Biochemist: What is the target?

Structural biologist: It is 4a-hydroxytetrahydrobiopterin dehydratase from Piscirickettsiaceae. The site is a helical face of mixed charged and hydrophobic residues, beside a strand. Everything said here about structure and binding comes from computation, not experiment.

Biochemist: The binder is an antibody Fv, numbered sequentially along each chain.

Target: MNERWKLKKKPASLEARFEFNDFEKLRAFLDELAEQADLLDHHPNISFGRGHASVIIYSNSEELTEIDYALAKGIDEGFHRVTAYLQGSES

Starting design: VH: QVQLVQSGAEVKKPGASVKVSCKASGYIRTIRALNWMRQAPGQGLEWMGWIHIHFGLKTYADKFQGRVTFTLDTSISTAYMELSRLRSDDTAVYYCARVMVLKNSGASDYWGQGTLVTVSS VL: DVVMTQSPLSLPVTLGQPASISCRSSQSLLSSDGKTYLHWYLQKPGQSPQLLIYLASNRFSGVPDRFSGSGSGTDFTLKISRVEAEDVGVYYCMQTLHIPSTFGQGTKLEIK

Predicted starting complex, target first:
């Protein structure tokens, strides 16, 4: 899990920010999130402002569980795909 | 294959609010987001903002921030745009349009028929 | 905001002749994904806008092949190889890379 995720308690949640410089990447990111949320049947809360998306994953239980971390990992991977396009970015 | 049908024309006084509806039919699962635009008589197109369907996430153009609200009623496949504190320069045809998903273009490919809102004293 | 500047604003054309409309953006519309987020619309008299070209050069479904788009970066062109009576209306360019999305001011195509 990327270090951008902050662990919170009361309620148990994972919270992260994702920075975007343009609308195209925001659209792609939200579509990636929707797909991941549907796949896991676990849906984050999202807000957007000032060039960033704030994502909060609330646990369905008193503590964070494996599905919460799986969703965070899926979101991180989606963000990487959106921001690491191949033009001028070889690795 | 997607149709967007908007509510009828409205006449409002300055200071009032208007709520324009946009009902989707056909392949509504293809609607990931909606754009809202307006066009003053004899003028060009202006983007008002956008709403993502899955998350209800909204982005408004700065000039409308604080006066416009986008909402969804997914049970009847309908989106709404409400504009408050109307002024005479809000007289325009208001459009909703599907955001095209193909190649992540963000273009507006299917448009509603438009809703004329007239603001006059 | 990204300013989209169209020229000419008024374009009288003889039927059967070519037409060319320019659109220039105040910022690059080329994304790191290699795509150019510039689209063209036609608004026929009394109608809603209709999509002609997306991502600078792709014709939307059902658009006649006499319409073509070109350009990248900040300078874009819509061409109509042979103008027909049904092409009358106002043409708009639009960008969807930067928030807010913005339109050009429009080019009114008329038959002279």
């Amino acid at each position: 899990m990327n270090e951008r995720w902050k662990l919170k308690k009361k309620p148990a949640s994972l919270e992260a920010r994702f920075e975007f410089n343009d609308f195209e990447k925001l659209r792609a990111f939200l579509d990636e999130l929707a797909e991941q949320a549907d796949l896991l049947d676990h849906h984050p809360n999202i807000s957007f402002g000032r060039g960033h998306a704030s994502v909060i994953i609330y646990s369905n239980s008193e503590e964070l569980t494996e599905i919460d971390y799986a969703l965070a990992k899926g979101i991180d991977e989606g963000f990487h795909r959106v921001t690491a396009y191949l033009q001028g970015s070889e690795s | 294959q997607v149709q967007l049908v908007q509510s009828g024309a409205e006449v409002k006084k300055p200071g009032a609010s208007v709520k324009v509806s946009c009902k989707a039919s056909g392949y509504i699962r293809t609607i990931r987001a909606l754009n809202w635009m307006r066009q003053a008589p004899g003028q060009g197109l202006e983007w008002m903002g956008w709403i993502h369907i899955h998350f209800g996430l909204k982005t408004y153009a700065d000039k409308f921030q604080g006066r416009v609200t986008f909402t969804l009623d997914t049970s009847i496949s309908t989106a709404y745009m409400e504009l408050s504190r109307l002024r005479s320069d809000d007289t325009a045809v208001y459009y909703c349009a599907r955001v095209m998903v193909l190649k992540n273009s963000g273009a507006s490919d299917y448009w509603g028929q438009g809703t004329l809102v007239t603001v006059s004293s | 905001d990204v300013v989209m500047t169209q020229s000419p604003l008024s374009l009288p054309v003889t039927l059967g002749q070519p037409a060319s409309i320019s659109c220039r953006s105040s910022q690059s519309l080329l994304s790191s994904d290699g795509k150019t987020y510039l689209h063209w619309y036609l608004q026929k008299p009394g109608q809603s806008p209709q999509l002609l070209i997306y991502l600078a050069s792709n014709r939307f479904s059902g658009v006649p092949d006499r319409f073509s788009g070109s350009g990248s970066g900040t300078d874009f062109t819509l061409k109509i190889s042979r103008v027909e009576a049904e092409d009358v209306g106002v043409y708009y360019c639009m960008q969807t890379l930067h928030i807010p999305s913005t339109f050009g001011q429009g080019t009114k195509l008329e038959i002279k």

How do they meet?

Structural biologist: I mark binder residues VH or VL; unmarked residues are the target's. VH Trp50, Phe55 and Leu57 in CDR-H2 cover a hydrophobic patch including target Phe23, Leu30, Ile46 and Phe48. CDR-H3 reaches Glu24 and Arg27, while the VL loops lie around Asp22 to Lys25.

Biochemist: Does binding get worse or better with VH L57D+G106N?

Structural biologist: Far worse, most likely, with no reliable pose predicted. VH Leu57 normally rests against Leu30, Ile46, Ser47 and Phe48, whereas VH Gly106 only grazes Arg27. Burying a carboxylate in that patch is the likelier problem, though the swaps aren't separated.

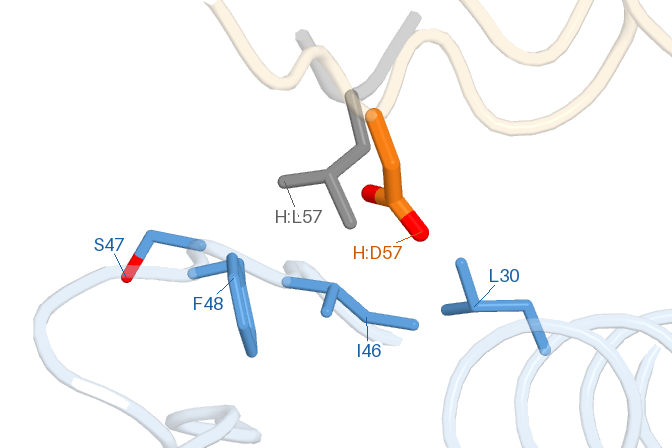
VH L57D laid onto the earlier pose, with the old side chain gray, the new one orange, and target Leu30, Ile46, Ser47 and Phe48 blue. The close-ups each come from a single predicted structure, whose polar contacts are dashed; the text counts only contacts that most of the models share.

Biochemist: Would VL H98Q outcompete the starting design?

Structural biologist: Yes, it is predicted to, and it becomes the working design. In CDR-L3, histidine brushes Phe23, and glutamine brushes Asp22 as well. VH Asn104 gains Ala28 while VL Asp33 loses Tyr85. These small shifts don't clearly explain the gain.

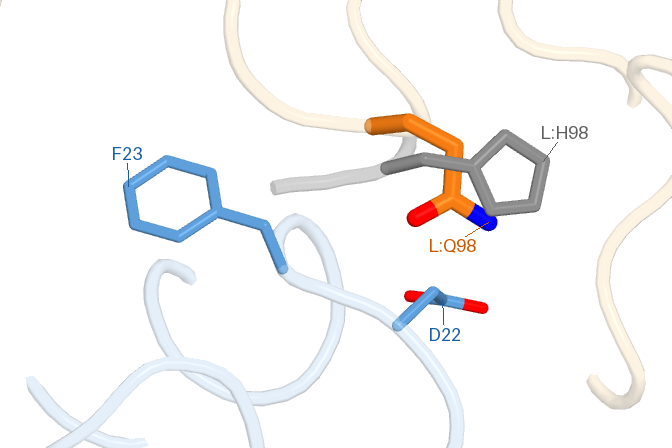
VL H98Q beside target Asp22 and Phe23.

Biochemist: Does VL I99S outperform the working design?

Structural biologist: No, it is predicted to underperform. Both side chains meet Phe23 from CDR-L3, but small, polar serine probably covers the ring less well. VH Asn104 also loses its backbone hydrogen bond to Arg27.

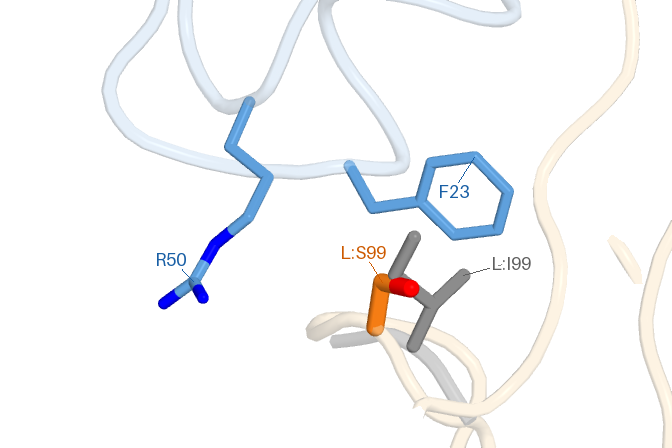
VL I99S with target Phe23 and Arg50.

Biochemist: Would VH F55L be a step backward?

Structural biologist: Yes, modelled binding worsens. Leucine keeps Leu30, Leu33, Ala34 and Ile46 but misses Pro44, and neighbouring VH His54 loses its hydrogen bond to His43. The larger aromatic ring seems to fill this surface better.

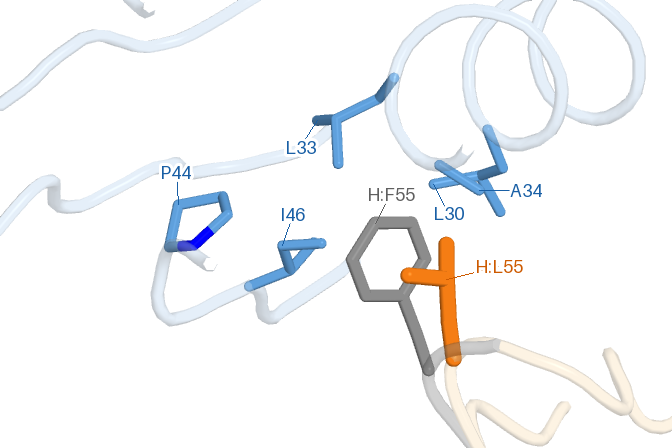
VH F55L with target Leu30, Leu33, Ala34, Pro44 and Ile46.

Biochemist: True or false: VH G106H would outperform the working design.

Structural biologist: False, it is expected to underperform. Where glycine in CDR-H3 skims Arg27, histidine lies against Glu24, Arg27 and Ala28 and hydrogen-bonds to Glu24 and Asp31. But VH Asn104 loses its backbone bond to Arg27. Loop strain or the burial of polar groups may outweigh the added contacts.

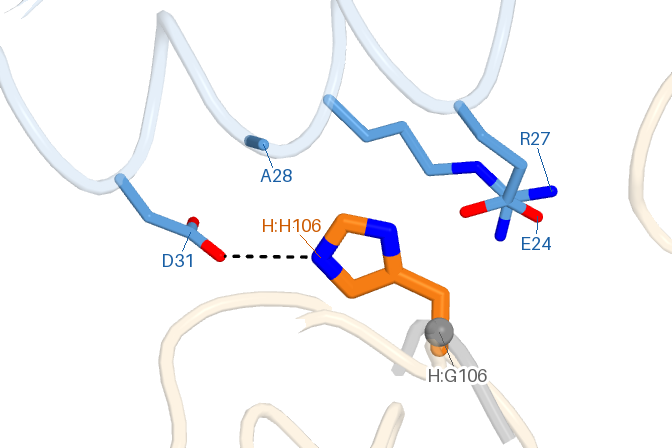
VH G106H with target Glu24, Arg27, Ala28 and Asp31.

Biochemist: Is binding worse or better with VH M100T + VL S32R?

Structural biologist: Worse, by prediction. VH position 100 holds no lasting contact either way. In CDR-L1, serine grazes Tyr85, and arginine merely skims Asn21, Tyr85, Leu86 and Gln87, finding no salt bridge. The bond from VH His54 to His43 disappears, but neither swap can be singled out.

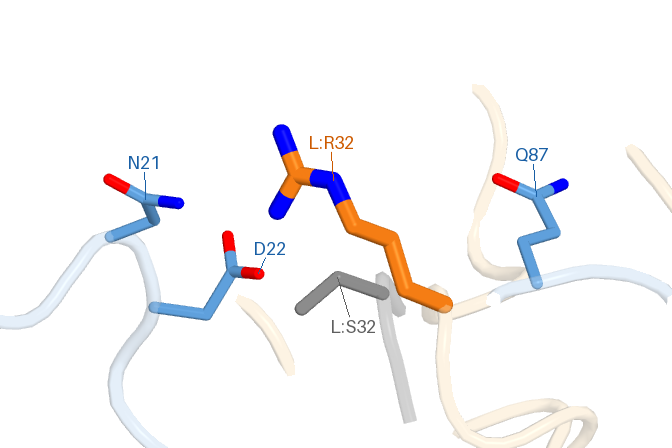
VL S32R with target Asn21, Asp22 and Gln87.

Biochemist: Would VH V99T outcompete the working design?

Structural biologist: Plausibly not; the predictions look evenly matched, so valine stays. These similarly shaped residues both just reach Arg27 from CDR-H3, and the hydroxyl finds no target partner.

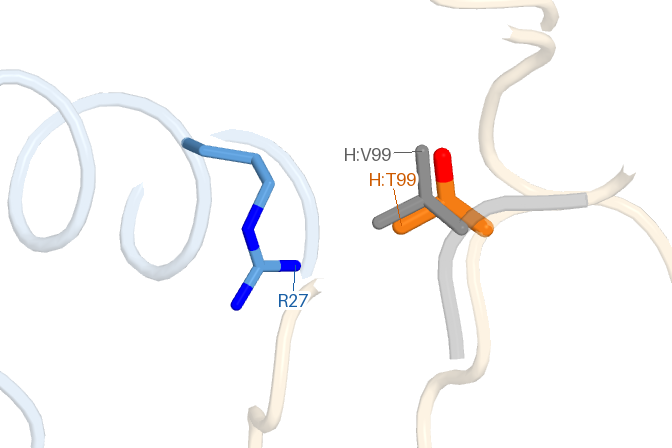
VH V99T beside target Arg27.

Biochemist: Does VH H52L+V99R outperform the working design?

Structural biologist: No, it is predicted to fall far short, without a dependable pose. VH His52 in CDR-H2 touches Leu30 and hydrogen-bonds to Asp31, a bond leucine's side chain cannot make. VH Arg99 would put positive charge near Arg27. Either could be responsible.

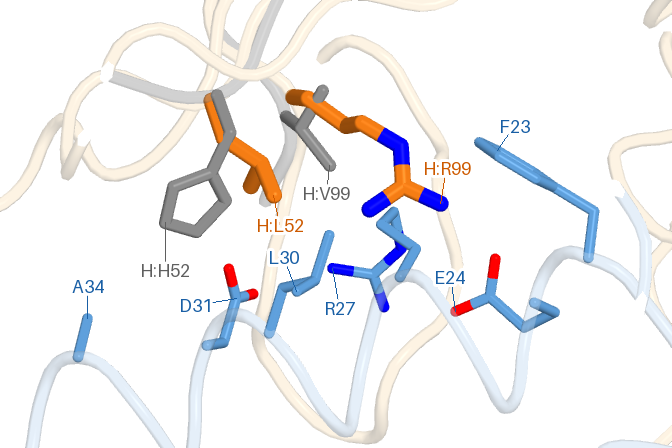
VH H52L+V99R laid onto the earlier pose, with target Phe23, Glu24, Arg27, Leu30, Asp31 and Ala34.

Biochemist: Would VH R32I+L57R be a step backward?

Structural biologist: Yes, predicted binding worsens greatly, and no convincing pose emerges. Isoleucine cannot keep the salt bridge from VH Arg32 in CDR-H1 to Glu35, and VH Arg57 brings charge to Leu30, Ile46 and Phe48. That patch may reject either charge, though both swaps there come with a second change.

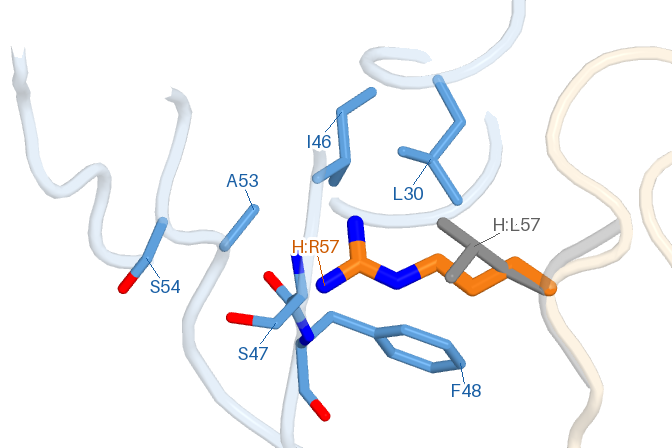
VH L57R laid onto the earlier pose, with target Leu30, Ile46, Ser47, Phe48, Ala53 and Ser54.

Biochemist: True or false: VH V101R + VL S101L would outperform the working design.

Structural biologist: True, by prediction, and both are carried forward. In CDR-H3, valine hardly reaches Asp31, whereas arginine forms a salt bridge with Glu35. In CDR-L3, leucine brushes Phe23, where serine has no stable contact. Pairing with the acidic helix is an attractive explanation, but the credit belongs to the pair.

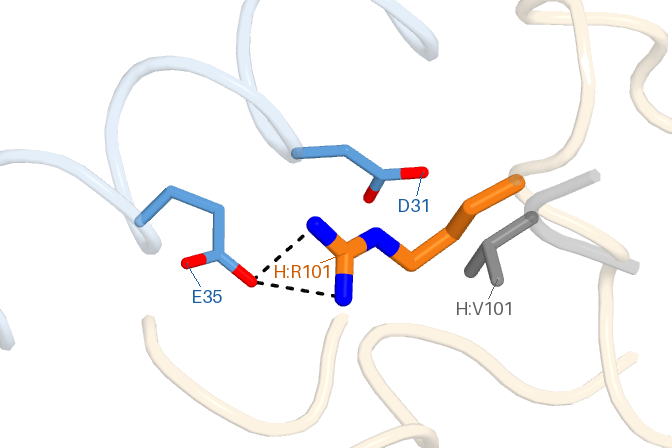
VH V101R with target Asp31 and Glu35.

Biochemist: Does binding get worse or better with VH H54P + VL D33N?

Structural biologist: Far worse, in the model. Proline keeps the Ala34 contact but loses the hydrogen bond to His43. In the working design, VL Asp33 in CDR-L1 makes a salt bridge with Lys25 and a backbone bond with Leu86; asparagine trades these for a hydrogen bond to Glu24. Both loops appear to lose an anchor.

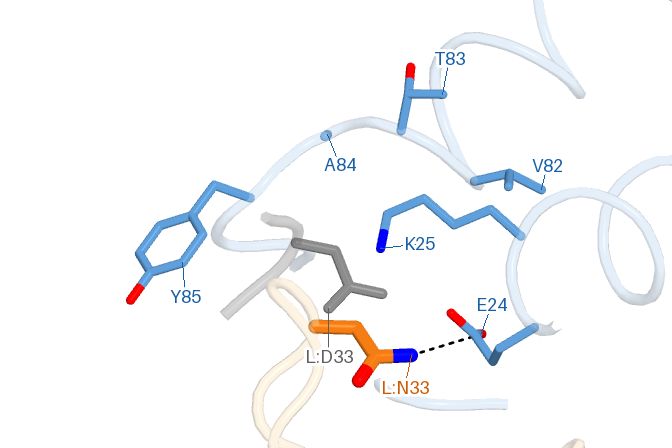
VL D33N with target Glu24, Lys25, Val82, Thr83, Ala84 and Tyr85.

Biochemist: Would VL D33M alone outcompete the working design?

Structural biologist: No, it is expected to lose heavily. Methionine lies against Glu24, Tyr85 and Leu86 but gives up the Lys25 salt bridge and Leu86 backbone bond. The pose shifts, and VH Arg32 exchanges Glu35 and Asp38 for Asp31. The aspartate's charge probably helps position the whole binder.

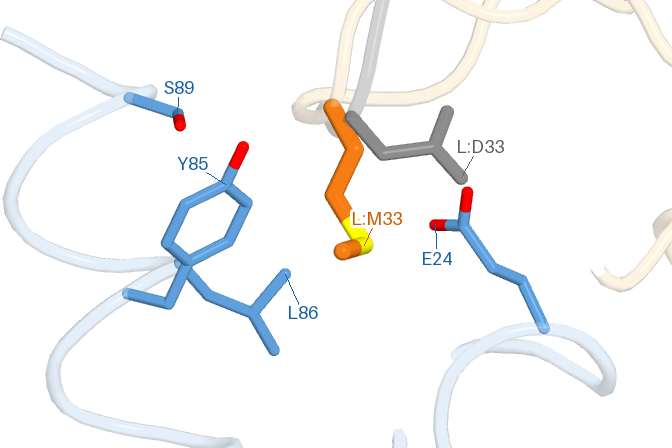
VL D33M, with the old binder laid onto the new pose, beside target Glu24, Tyr85, Leu86 and Ser89.

Biochemist: Does VH L102S outperform the working design?

Structural biologist: Yes, it is predicted to, and it is kept. Neither residue at this CDR-H3 position steadily touches the target. VL Ile99 gains Arg50, while VH Asn104 loses Ala28 and its bond to Arg27. The contacts don't explain the improvement.

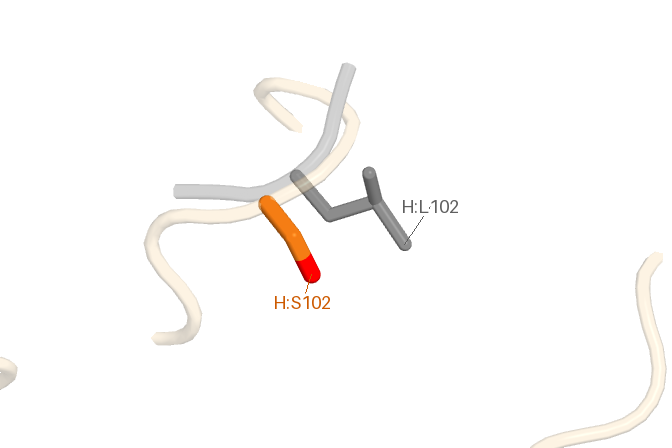
VH L102S, with no target residue close enough to draw.

Biochemist: Would VL G34M+T96Y be a step backward?

Structural biologist: Yes, a large one in predicted binding. In CDR-L3, threonine grazes Glu24, while tyrosine settles against Phe23 and Arg27. In CDR-L1, methionine loses glycine's faint touch on Tyr85, and both flanking residues lose interactions with Leu86. Replacing glycine may distort that loop, or tyrosine may crowd the interface.

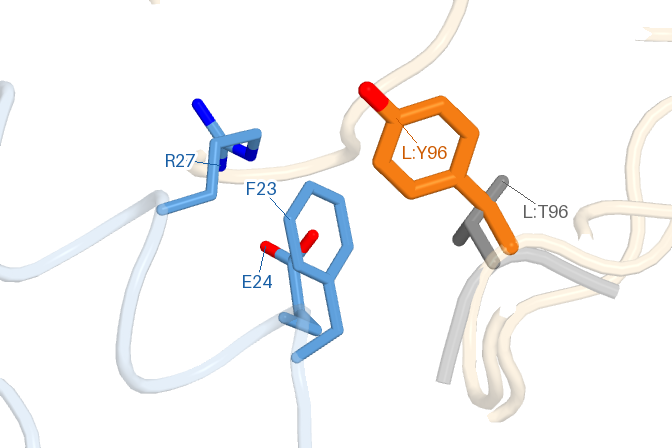
VL T96Y with target Phe23, Glu24 and Arg27.

Biochemist: True or false: VH H54R would outperform the working design.

Structural biologist: False, the prediction is a tie, so histidine stays. Arginine preserves the Ala34 contact and His43 hydrogen bond and adds a salt bridge to Asp38. Ordering a long, flexible side chain may cancel that benefit.

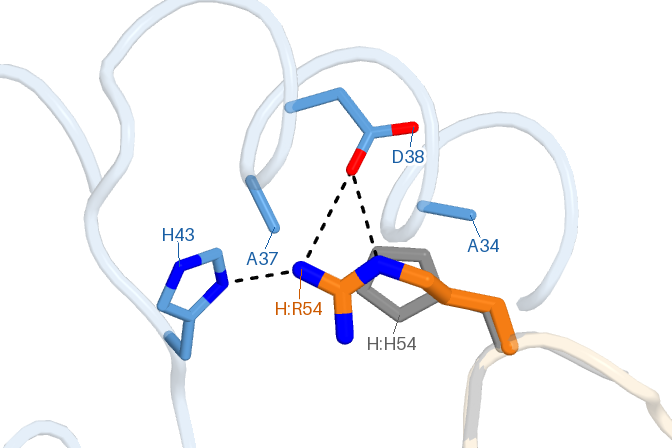
VH H54R with target Ala34, Ala37, Asp38 and His43.

Biochemist: Is binding worse or better with VH G106P + VL Y37W?

Structural biologist: Much worse, as modelled. Proline skims Glu24 and Arg27 just as glycine does, but restricts the backbone. In CDR-L1, tryptophan still meets Glu24 but loses tyrosine's hydrogen bond to Lys25. Links from VH Arg32 to Asp38 and VH His54 to His43 also vanish, so either swap may unsettle the wider fit.

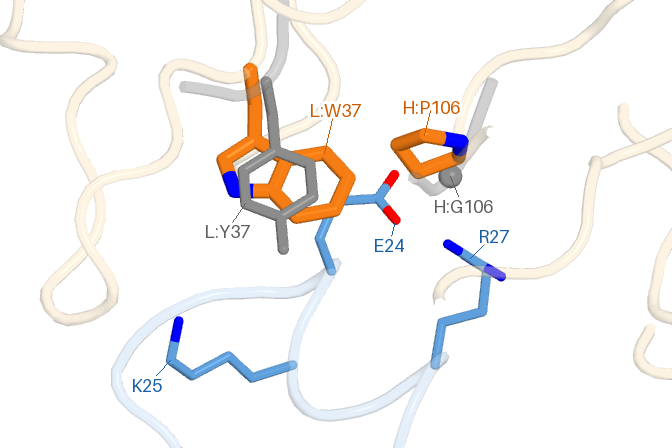
VH G106P + VL Y37W with target Glu24, Lys25 and Arg27.

Biochemist: Would VH G56N outcompete the working design?

Structural biologist: Yes, the prediction says it would, and the swap is retained. Neither residue makes a lasting target contact, so contacts offer no explanation. Sitting between VH Phe55 and VH Leu57, asparagine might favor a useful CDR-H2 shape.

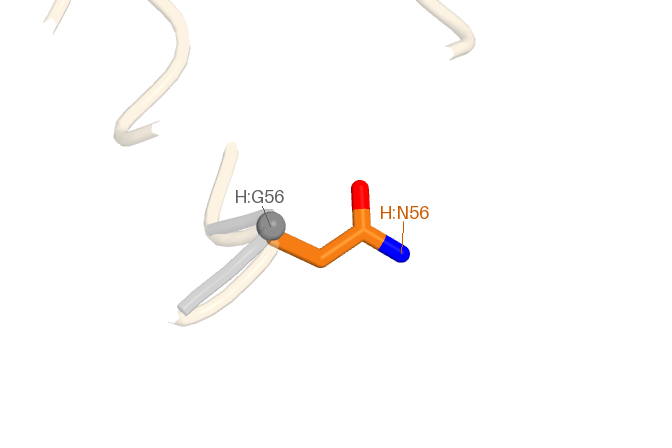
VH G56N, with no target residue near enough to show.

Biochemist: Does VH N104W + VL T96L outperform the working design?

Structural biologist: No, it is computed to underperform. Asparagine now only brushes Glu24 and Arg27; tryptophan makes a backbone bond to Arg27 and reaches Ala28, Glu32, Arg81 and Val82. Leucine, like threonine, grazes Glu24. However, VL loses contacts with Asp22, Glu24 and Lys25, which may matter more than the added surface.

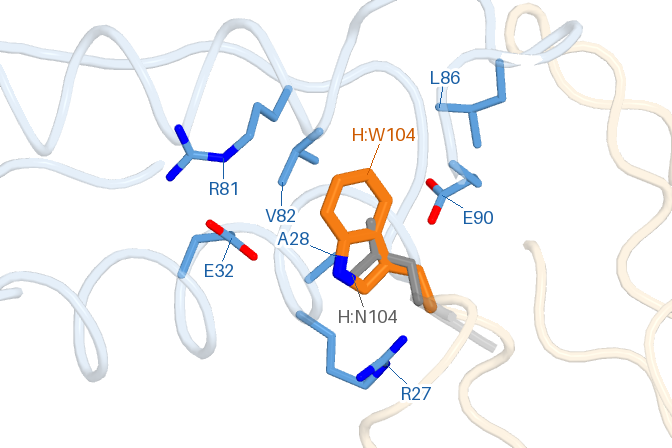
VH N104W with target Arg27, Ala28, Glu32, Arg81, Val82, Leu86 and Glu90.

Biochemist: Which design comes out best overall?

Structural biologist: The one carrying VH G56N+V101R+L102S and VL H98Q+S101L. It is predicted to bind far better than the start, with a confidently modelled interface.

Final design: VH: QVQLVQSGAEVKKPGASVKVSCKASGYIRTIRALNWMRQAPGQGLEWMGWIHIHFNLKTYADKFQGRVTFTLDTSISTAYMELSRLRSDDTAVYYCARVMRSKNSGASDYWGQGTLVTVSS VL: DVVMTQSPLSLPVTLGQPASISCRSSQSLLSSDGKTYLHWYLQKPGQSPQLLIYLASNRFSGVPDRFSGSGSGTDFTLKISRVEAEDVGVYYCMQTLQIPLTFGQGTKLEIK

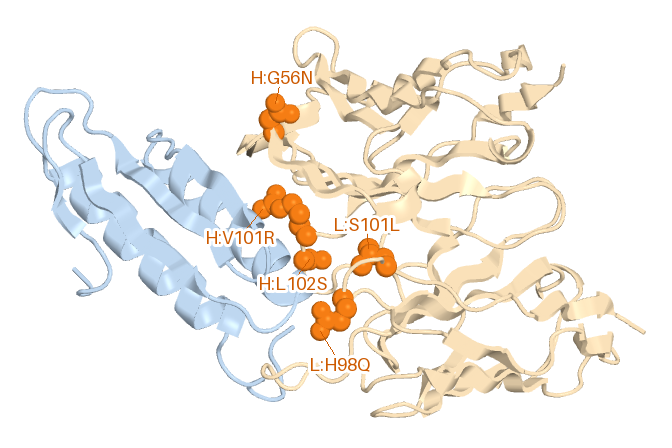
The final complex, with the target pale blue, the binder pale orange and side chains that differ from the start as orange spheres.

Biochemist: What does this target want from a binder?

Structural biologist: The predictions favor a hydrophobic centre: aromatic VH Trp50 and Phe55, with aliphatic VH Leu57 and VL Ile99, covering target Phe23, Leu30, Leu33, Ile46 and Phe48. Around it they favor matched charges, with VH Arg32 and VH Arg101 facing the acidic stretch around Glu35, and VL Asp33 facing Lys25. Hydrogen bonds complete the rim, from VH His52 to Asp31, VL Tyr37 to Lys25, and histidine or arginine at VH position 54 to His43. They also favor polar VH Asn56, VH Ser102 and VL Gln98, despite little or no direct contact.

They disfavor shrinking VH Phe55 or VL Ile99, removing the charge of VL Asp33, and replacing VH Gly106. Paired swaps also caution against charge at VH position 57 and extra bulk near Glu24 and Arg27, where added contacts tend to come at the expense of existing ones.